Tuning a nanobody against a BioF2-like acetyltransferase domain

The starting design was a 114-residue nanobody that sat against its target using all three CDR loops and part of its framework. The target was a BioF2-like acetyltransferase domain-containing protein from Lachnospiraceae, possibly just one domain of it. Every structure and binding effect here was computed, and none was measured.

Target sequence: MIDVCYQKKFFQKFSLKVNQIWYPGAVSVSELLRQRRRADILFVHGVPFEQTKGRFCGWQEYHTCMNDITRPEEEMLAAVNKAVRYQFRRSEKDQLEVQFYTKTDIAQSPELMDTFAKLYERMYQSKGSDTKLNVSAVQKYLEADAILFSAVWHEGEMLVFHSYICDATDARLLHSASCFREESADQSMIGRANKRLHWEDILYFKKKGLLRYDWGGISDFDNPNGIDEFKLKFGGDKITYYNVFAGNTLSGKLAVTAMKLLKRVN

Starting nanobody: QVQLQESGGGLVQAGGSLRLSCAASGSIFSSYAMGWYRQAPGKQREFVAISTDEVINYAGSVKGRFTISRDNAKNTVYLQMNSLEPEDTAVYYCNVYQGLVYYWGQGTQVTVSA

Modelled complex:
């Protein structure tokens, strides 16, 4: 179970303390509420439908793709799209350096966070967005020892990074960013690097004894977009789970009730 | 469906040992993981150990003191707990993972007296 707290703005005005809880397993939303938590709202991710019921609770259906990473590596590789497997082999000639960064590694090299944030910002700027990496939220996951970064380097430059929120059994993709280059050959190499990094991330988590790799969402199972189709090429399964907003304080209960009345949650 | 039955809990003095067992029954896949979690009063359920077909992993707080093992013929996982400390007092839950789904036992109480 991943368990962090930080402030979130609701209805563009109210800042409330939210306890983000991922993959609670057999621990019910009711039990989490009984544990004397200080947050205004519990936002509980990855629960079955029977956990969505409760006074001052709202819920959302969530669609994702998950890989079972306990399978033998050969079985997992055979389930990957054939073209993607060829990209893995082609990437061996690109002189790519794959690196993994734990909480300890980031603490020893504080400039890494600035590198991640700049790459993330530059990627979104190239898409016409001013989206930035939420470094304050990332710091909460670092403090909880619940986030991993991975990157591909080429000739001293970071081409790609991924971040995962994780516990002992589940890893969930949180951020993905690739650099932009105009040259077609460089774009092809960066595309191979990103595909290889996802595979290296899976093998990393498998070697650590994790059980599930969550791709962090599929927007539409019936009409997948280009991002959805990319995620589905790695041999994972379509999974639906539920996310619950549970009011804990008076302010949290009012916020959840308002969200339900405004049909922002069910 | 998968059903889990834990056994082997009890009261032990600090420095003592216990062996927990968990038998899985029902529809068991050829590839699955088994593990142990624990929950002390007023605390969150925490990871203790996991055994996959290829990997064994432990929480840092129990590494070197606890040993997980499996008998695949009986679909049974064991937790050998040595050098027990009062901080190990908790309800211990067996877990089976297969096909992206977690299955949980009812738990067994372990109490370590000073």
């Amino acid at each position: 179970m991943i368990d962090v707290c930080y402030q979130k703005k609701f209805f563009q005005k109210f800042s409330l303390k939210v306890n983000q809880i991922w993959y609670p397993g057999a621990v019910s939303v009711s039990e989490l509420l009984r544990q004397r938590r200080r947050a205004d709202i519990l936002f509980v991710h990855g629960v079955p439908f029977e956990q969505t019921k409760g006074r001052f609770c709202g819920w959302q259906e969530y669609h994702t793709c998950m890989n079972d990473i306990t399978r033998p590596e050969e079985e997992m590789l055979a389930a990957v799209n054939k073209a993607v497997r060829y990209q893995f082999r082609r990437s061996e000639k690109d002189q790519l350096e794959v690196q993994f960064y734990t909480k300890t590694d980031i603490a020893q090299s504080p400039e890494l966070m600035d590198t991640f944030a700049k790459l993330y910002e530059r990627m979104y700027q190239s898409k016409g967005s001013d989206t930035k990496l939420n470094v304050s939220a990332v710091q909460k996951y670092l403090e909880a020892d619940a986030i991993l970064f991975s990157a591909v380097w080429h000739e001293g430059e970071m081409l790609v990074f991924h971040s995962y929120i994780c516990d002992a059994t589940d890893a969930r993709l949180l951020h993905s960013a690739s650099c932009f280059r105009e040259e077609s050959a460089d774009q092809s190499m960066i595309g191979r690097a990103n595909k290889r990094l996802h595979w290296e991330d899976i093998l990393y988590f498998k070697k650590k004894g994790l059980l599930r790799y969550d791709w962090g969402g599929i927007s539409d199972f019936d009409n997948p977009n280009g991002i959805d189709e990319f995620k589905l090429k790695f041999g994972g399964d379509k999974i639906t789970y539920y996310n619950v907003f549970a009011g804990n304080t008076l302010s949290g209960k009012l916020a959840v009730t308002a969200m339900k009345l405004l049909k922002r949650v069910n | 469906q998968v059903q889990l039955q834990e056994s082997g809990g009890g009261l032990v003095q600090a420095g003592g040992s216990l062996r927990l067992s968990c038998a899985a029954s029902g529809s068991i896949f050829s590839s699955y993981a088994m593990g142990w979690y624990r929950q002390a009063p007023g605390k969150q359920r925490e990871f203790v150990a996991i055994s996959t077909d290829e990997v064994i992993n432990y929480a840092g707080s129990v590494k070197g003191r606890f040993t997980i093992s499996r008998d695949n013929a009986k679909n049974t996982v064991y937790l050998q707990m040595n050098s027990l400390e009062p901080e190990d007092t908790a309800v211990y839950y067996c877990n089976v993972y297969q096909g992206l789904v977690y299955y949980w036992g009812q738990g067994t109480q372990v109490t370590v007296s000073a």

Numbering runs sequentially along each chain, with no antibody scheme. CDR3 made the broadest contact, its Tyr97, Leu100 and Tyr102 gathering around the target's Arg212. CDR2 lay along the end of a target helix at Lys206 to Lys208, while the framework reached the target's Met1, Ala26, Glu31 and Ala168. Each mutant was built on the baseline, the best design up to that point, and compared with it.

The first mutant was Y97L+L100F, in CDR3. Tyr97 had packed against the target's Asp68, Thr70, Leu211 and Arg212, hydrogen bonding to Asp68 and the Leu211 backbone. Leu100 had rested on the target's Met66, Asp68, Arg212, Asp237 and Ile239, with a backbone hydrogen bond to Arg212. The mutant was predicted to bind far more weakly. It had no reliable pose, so the lost ring at 97 and the added bulk at 100 both remained suspects.

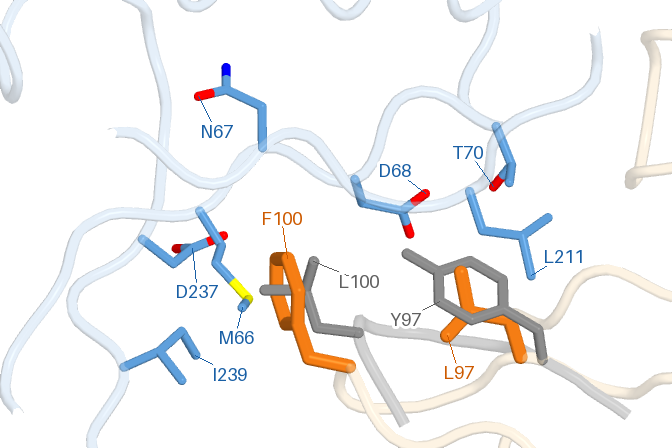
Y97L+L100F near target Met66, Asp68, Thr70 and Leu211, with old side chains gray, new ones orange and target residues blue. Throughout, dashed lines are the polar contacts of just the one model drawn; the text counts only contacts that most of the models share.

E54D shortened the CDR2 glutamate that formed a salt bridge with the target's Lys206. Predicted binding was much weaker. Asp54 kept the bridge, but in CDR3, Leu100 lost its backbone hydrogen bond and Tyr102 stopped packing on target Thr169 and Asp170. Holding the bridge with a shorter side chain may have tugged the nanobody out of position.

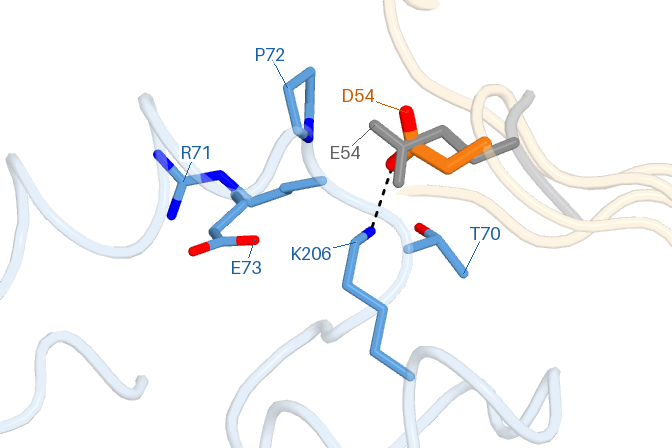
E54D with target Thr70, Pro72 and Lys206.

G99K added a long, positive side chain in CDR3, where glycine had only grazed the target's Asp68. This mutant was predicted to bind more tightly and became the baseline. Lys99 also barely reached Asp68, so the contacts did not explain the gain, though a positive charge near an aspartate may have helped.

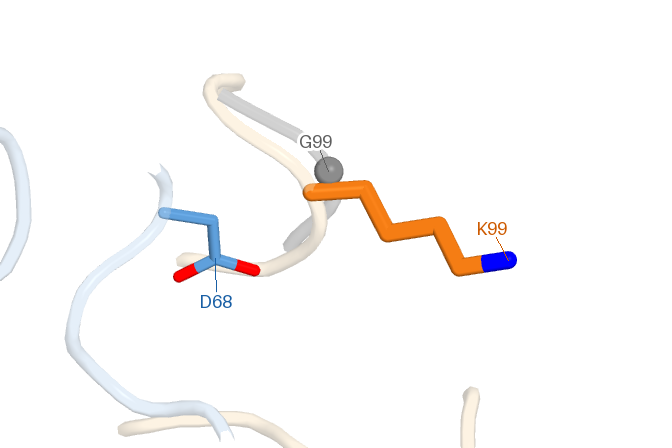
G99K beside target Asp68.

I50V+L100V trimmed two hydrophobic residues: Ile50 in CDR2, which touched target Leu211, and Leu100, on the strands bearing target Met66 and Ile239. The pair was predicted to bind far more weakly. No dependable pose emerged. The shorter valines might have left gaps, but neither could be blamed individually.

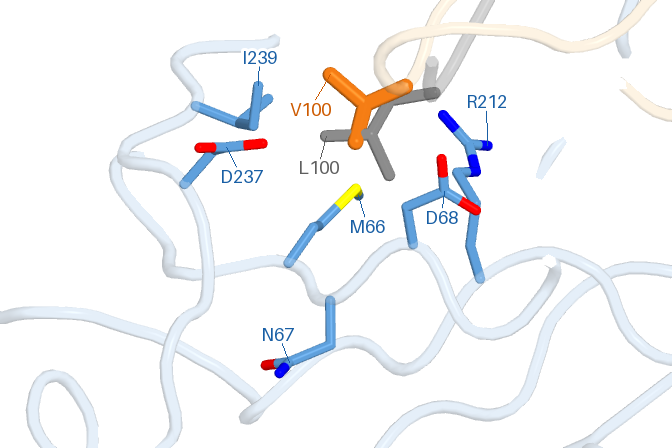
L100V among target Met66, Asp68, Arg212 and Ile239.

In V55R+Y97I, CDR2 gave up a valine that packed on target Lys207 and Gly209, and CDR3 gave up the tyrosine bonded to target Asp68. Binding was predicted to weaken sharply. The pose shifted, Arg55 only brushed target Pro72 and Lys206, and Ile97 kept some packing but no hydrogen bonds. The nanobody's Asn57 also lost its bond to the target's Lys208 backbone. An arginine beside a run of lysines and the missing ring were both plausible causes.

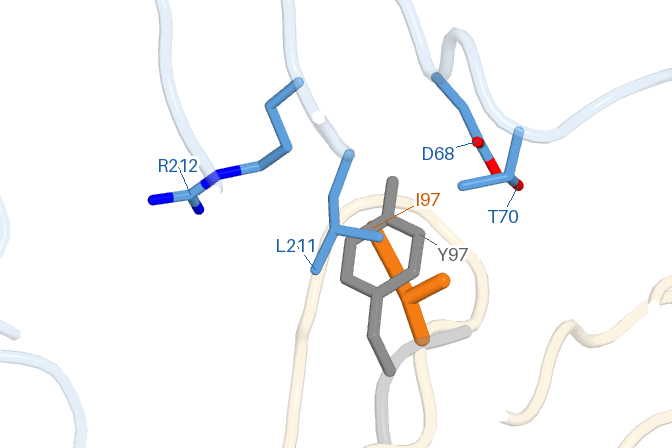
Y97I with target Asp68, Thr70, Leu211 and Arg212.

Y32R+I56D put charges at a CDR1 position and a CDR2 position, neither of which had a steady hold on the target. The result was tighter predicted binding, and both replacements joined G99K in the baseline. Arg32 packed on target Thr70 and Pro72, while Asp56 made no lasting contact. CDR2 also resettled: Thr52 met target Gly209 and Glu54 packed on Lys206, as Ile50 left Leu211 and Val55 left Gly209. The gain could have come from either replacement or both.

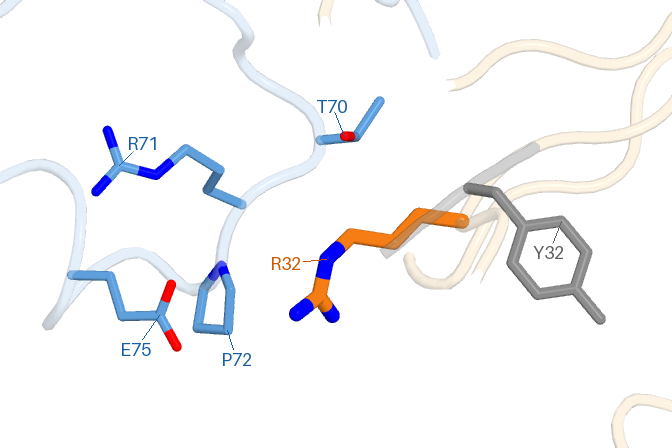
Y32R near target Thr70, Arg71, Pro72 and Glu75.

L100G removed the side chain that lay across target Met66, Asp68, Arg212, Asp237 and Ile239. This mutant was predicted to bind much more weakly. Gly100 scarcely touched Arg212, and the nanobody's Tyr97 lost its bond to the Leu211 backbone. The leucine probably both covered this patch and steadied CDR3, which a flexible glycine could not do.

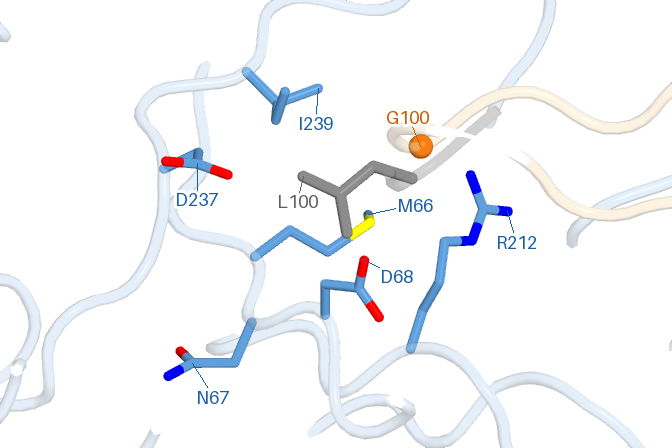
L100G with target Met66, Asp68, Arg212 and Ile239.

T52S+E54Q took a methyl group from Thr52, which sat on target Gly209, and the charge from Glu54, the partner of target Lys206. Predicted binding weakened. Ser52 only skimmed target Leu211, and Gln54 packed on Lys206 without a salt bridge. Either loss could have accounted for the decline.

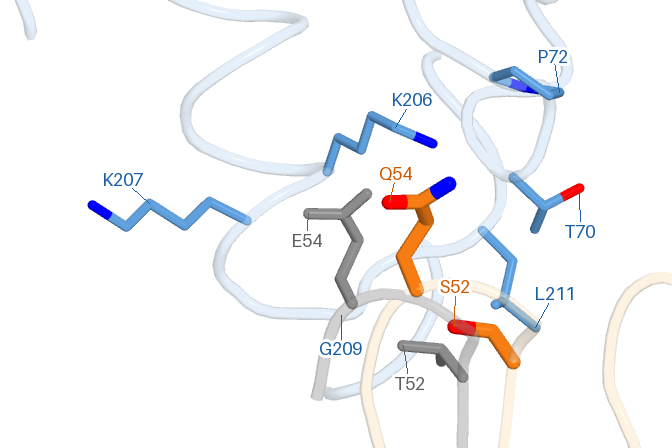
T52S+E54Q near target Lys206, Gly209 and Leu211.

Y97H put a smaller aromatic ring in place of the tyrosine that spanned target Asp68, Thr70, Leu211 and Arg212. Predicted binding was essentially unchanged, and the baseline kept tyrosine. His97 packed only on Leu211 and Arg212 and made neither hydrogen bond. That suggested a ring against those two residues mattered more than the bonds did.

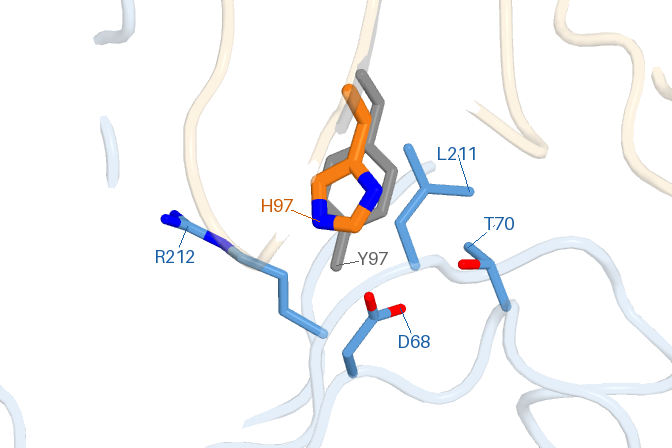
Y97H with target Asp68, Thr70, Leu211 and Arg212.

E54V+Y97W made the salt-bridging partner of target Lys206 hydrophobic and enlarged the ring on target Leu211 and Arg212. This combination was predicted to bind far more weakly. Val54 touched Lys206 without a bridge, and Trp97 kept tyrosine's packing partners but not its hydrogen bonds. The nanobody's Leu100 lost its backbone bond and Tyr102 some packing. Tryptophan may have been too large, but similar losses had followed E54D alone.

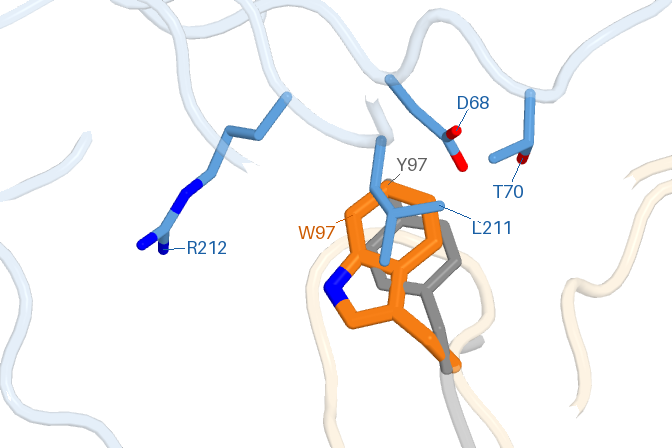
Y97W with target Asp68, Thr70, Leu211 and Arg212.

R32K+L100I made two conservative replacements, at the arginine on target Thr70 and Pro72 and the leucine reaching from target Met66 to Ile239. The mutant was predicted to bind more weakly. Lys32 found no steady partner, while Ile100 kept most of leucine's contacts but missed Asp237. Branching nearer the backbone may have fitted less well, though the two effects were not separated.

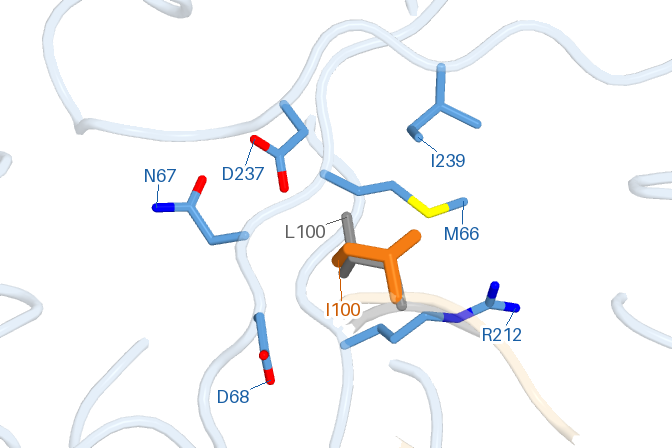
L100I among target Met66, Arg212, Asp237 and Ile239.

Y97D placed a short acid where tyrosine had packed on target Leu211 and bonded to Asp68. A large drop in predicted binding followed. The mutant could not be placed with confidence. Aspartate offered no ring and would have put negative charge near Asp68, a likely double penalty.

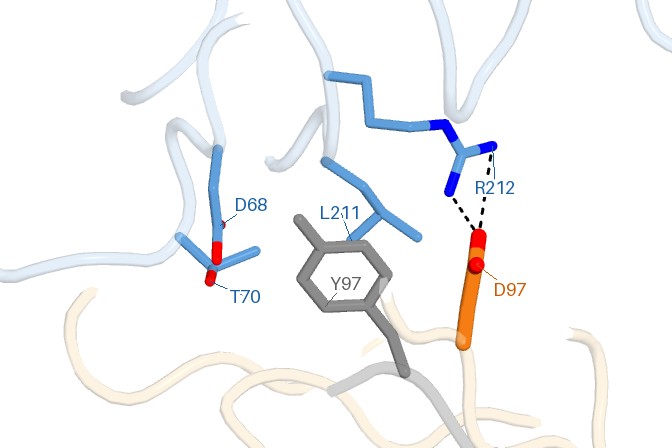
Y97D with target Asp68, Thr70, Leu211 and Arg212.

R32L swapped the arginine lying on target Thr70 and Pro72 for a hydrophobic residue. It was predicted to bind about as tightly as the baseline, which kept arginine. Leu32 made no steady contact, and the nanobody's Ile50 regained target Leu211 as Thr52 left Gly209. Arginine's contacts therefore looked dispensable, casting doubt on them as the source of the Y32R+I56D gain.

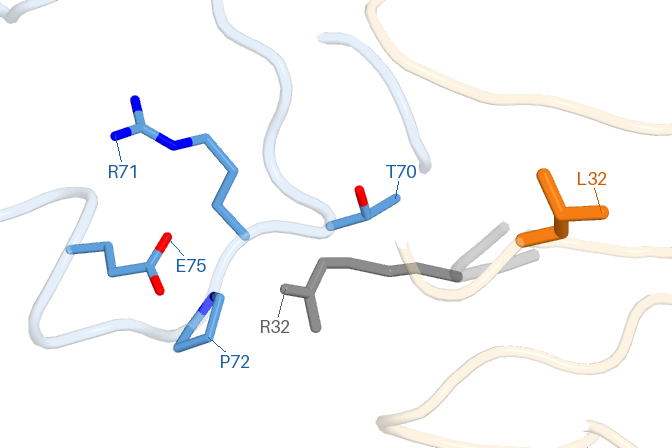
R32L near target Thr70, Arg71, Pro72 and Glu75.

E54N+Y97K neutralized the partner of target Lys206 and exchanged the ring on target Leu211 and Arg212 for a positive chain. Predicted binding fell steeply. Without a trustworthy pose, the cause was uncertain, but the salt bridge was no longer possible and Lys97 might have been repelled by Arg212.

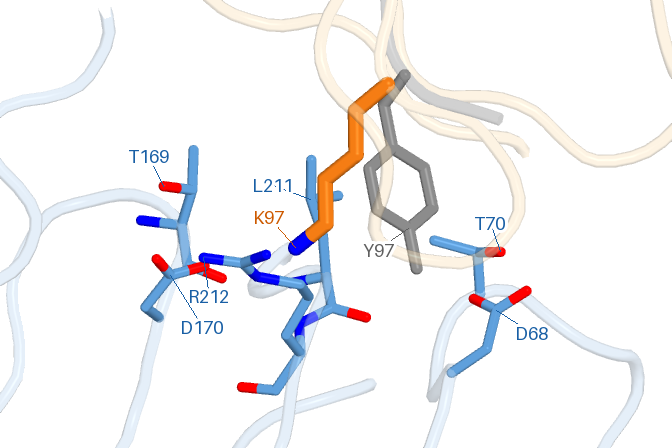
Y97K laid onto the earlier design's pose, near target Asp68, Asp170, Leu211 and Arg212.

T52V replaced a hydroxyl with a methyl group on the threonine touching target Gly209. The mutant was predicted to bind far more weakly. Val52 packed on target Thr70 and Leu211 instead, and the nanobody's Glu54 lost both its packing and its salt bridge with Lys206. The more hydrophobic side chain may have drawn CDR2 toward Leu211 and away from the helix.

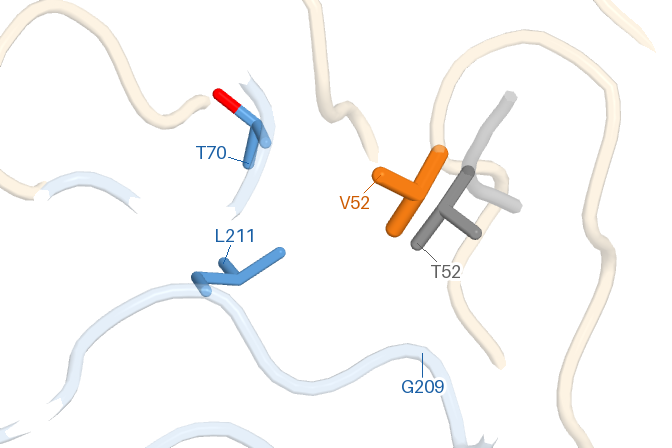
T52V with target Thr70, Gly209 and Leu211.

Y102T shrank the CDR3 tyrosine that hydrogen bonded to target Thr169 and Asp170 and packed on them, Leu211 and Arg212. Weaker binding was predicted. Thr102 held no steady contact, presumably because it was too short to use its own hydroxyl across that gap.

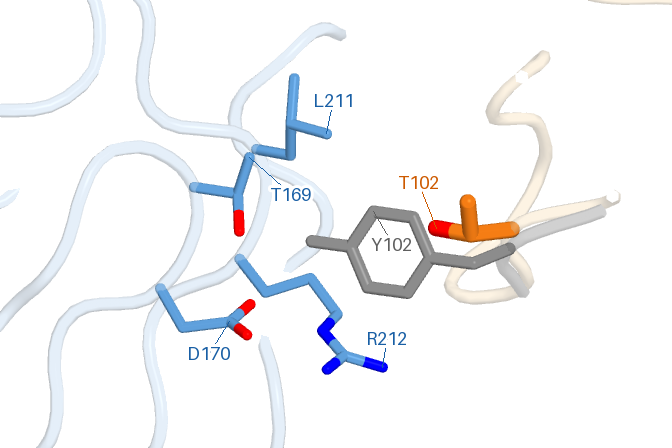
Y102T with target Thr169, Asp170, Leu211 and Arg212.

E54W set a large aromatic residue where glutamate had paired with target Lys206. It was predicted to bind more weakly. Trp54 packed on target Arg71, Pro72 and Lys206, but the salt bridge was gone and the nanobody's Arg32 and Thr52 lost their contacts. The new packing apparently did not make up for those losses.

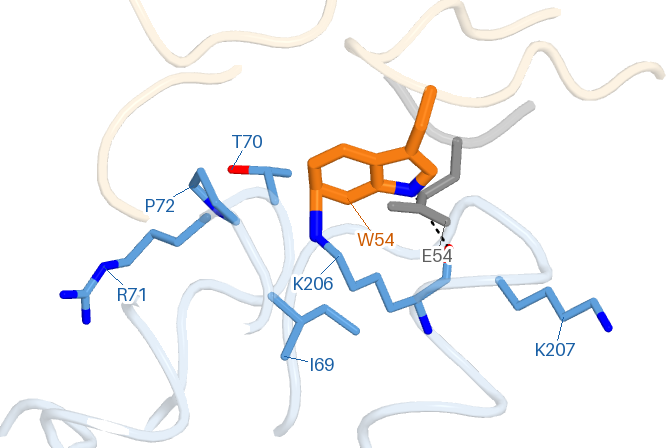
E54W near target Arg71, Pro72 and Lys206.

The best design overall was Y32R+I56D+G99K. It was predicted to bind far more tightly than the starting nanobody, with a confidently modelled interface.

Final nanobody: QVQLQESGGGLVQAGGSLRLSCAASGSIFSSRAMGWYRQAPGKQREFVAISTDEVDNYAGSVKGRFTISRDNAKNTVYLQMNSLEPEDTAVYYCNVYQKLVYYWGQGTQVTVSA

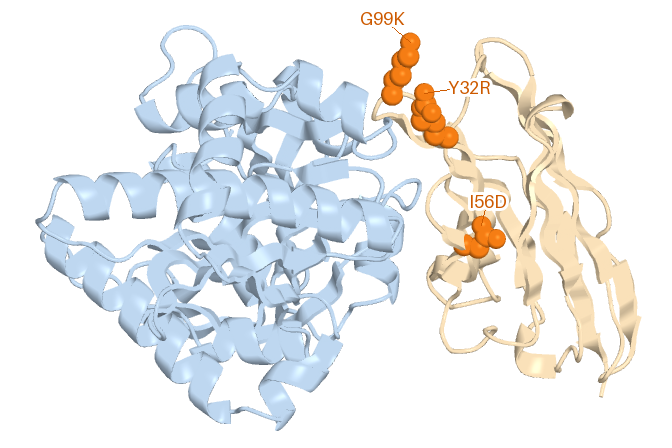
The final complex, with the target pale blue, the nanobody pale orange and the side chains that differ from the start shown as orange spheres.

For this target, the predictions favored keeping the CDR3 core around the target's Leu211 and Arg212. That meant a tyrosine or histidine ring at nanobody position 97, leucine at 100 to cover the neighboring strands, and tyrosine at 102 to reach target Thr169 and Asp170. In CDR2 they favored threonine at 52 and glutamate at 54, facing target Gly209 and Lys206; aspartate's matching charge was not enough. The predicted gains came at the edges, from Lys99 and from Arg32 together with Asp56, although leucine served about as well at 32. The changes to avoid were an acid at 97, removing or shrinking the side chains at 100 and 102, valine at 52, and a shorter or bulkier residue at 54.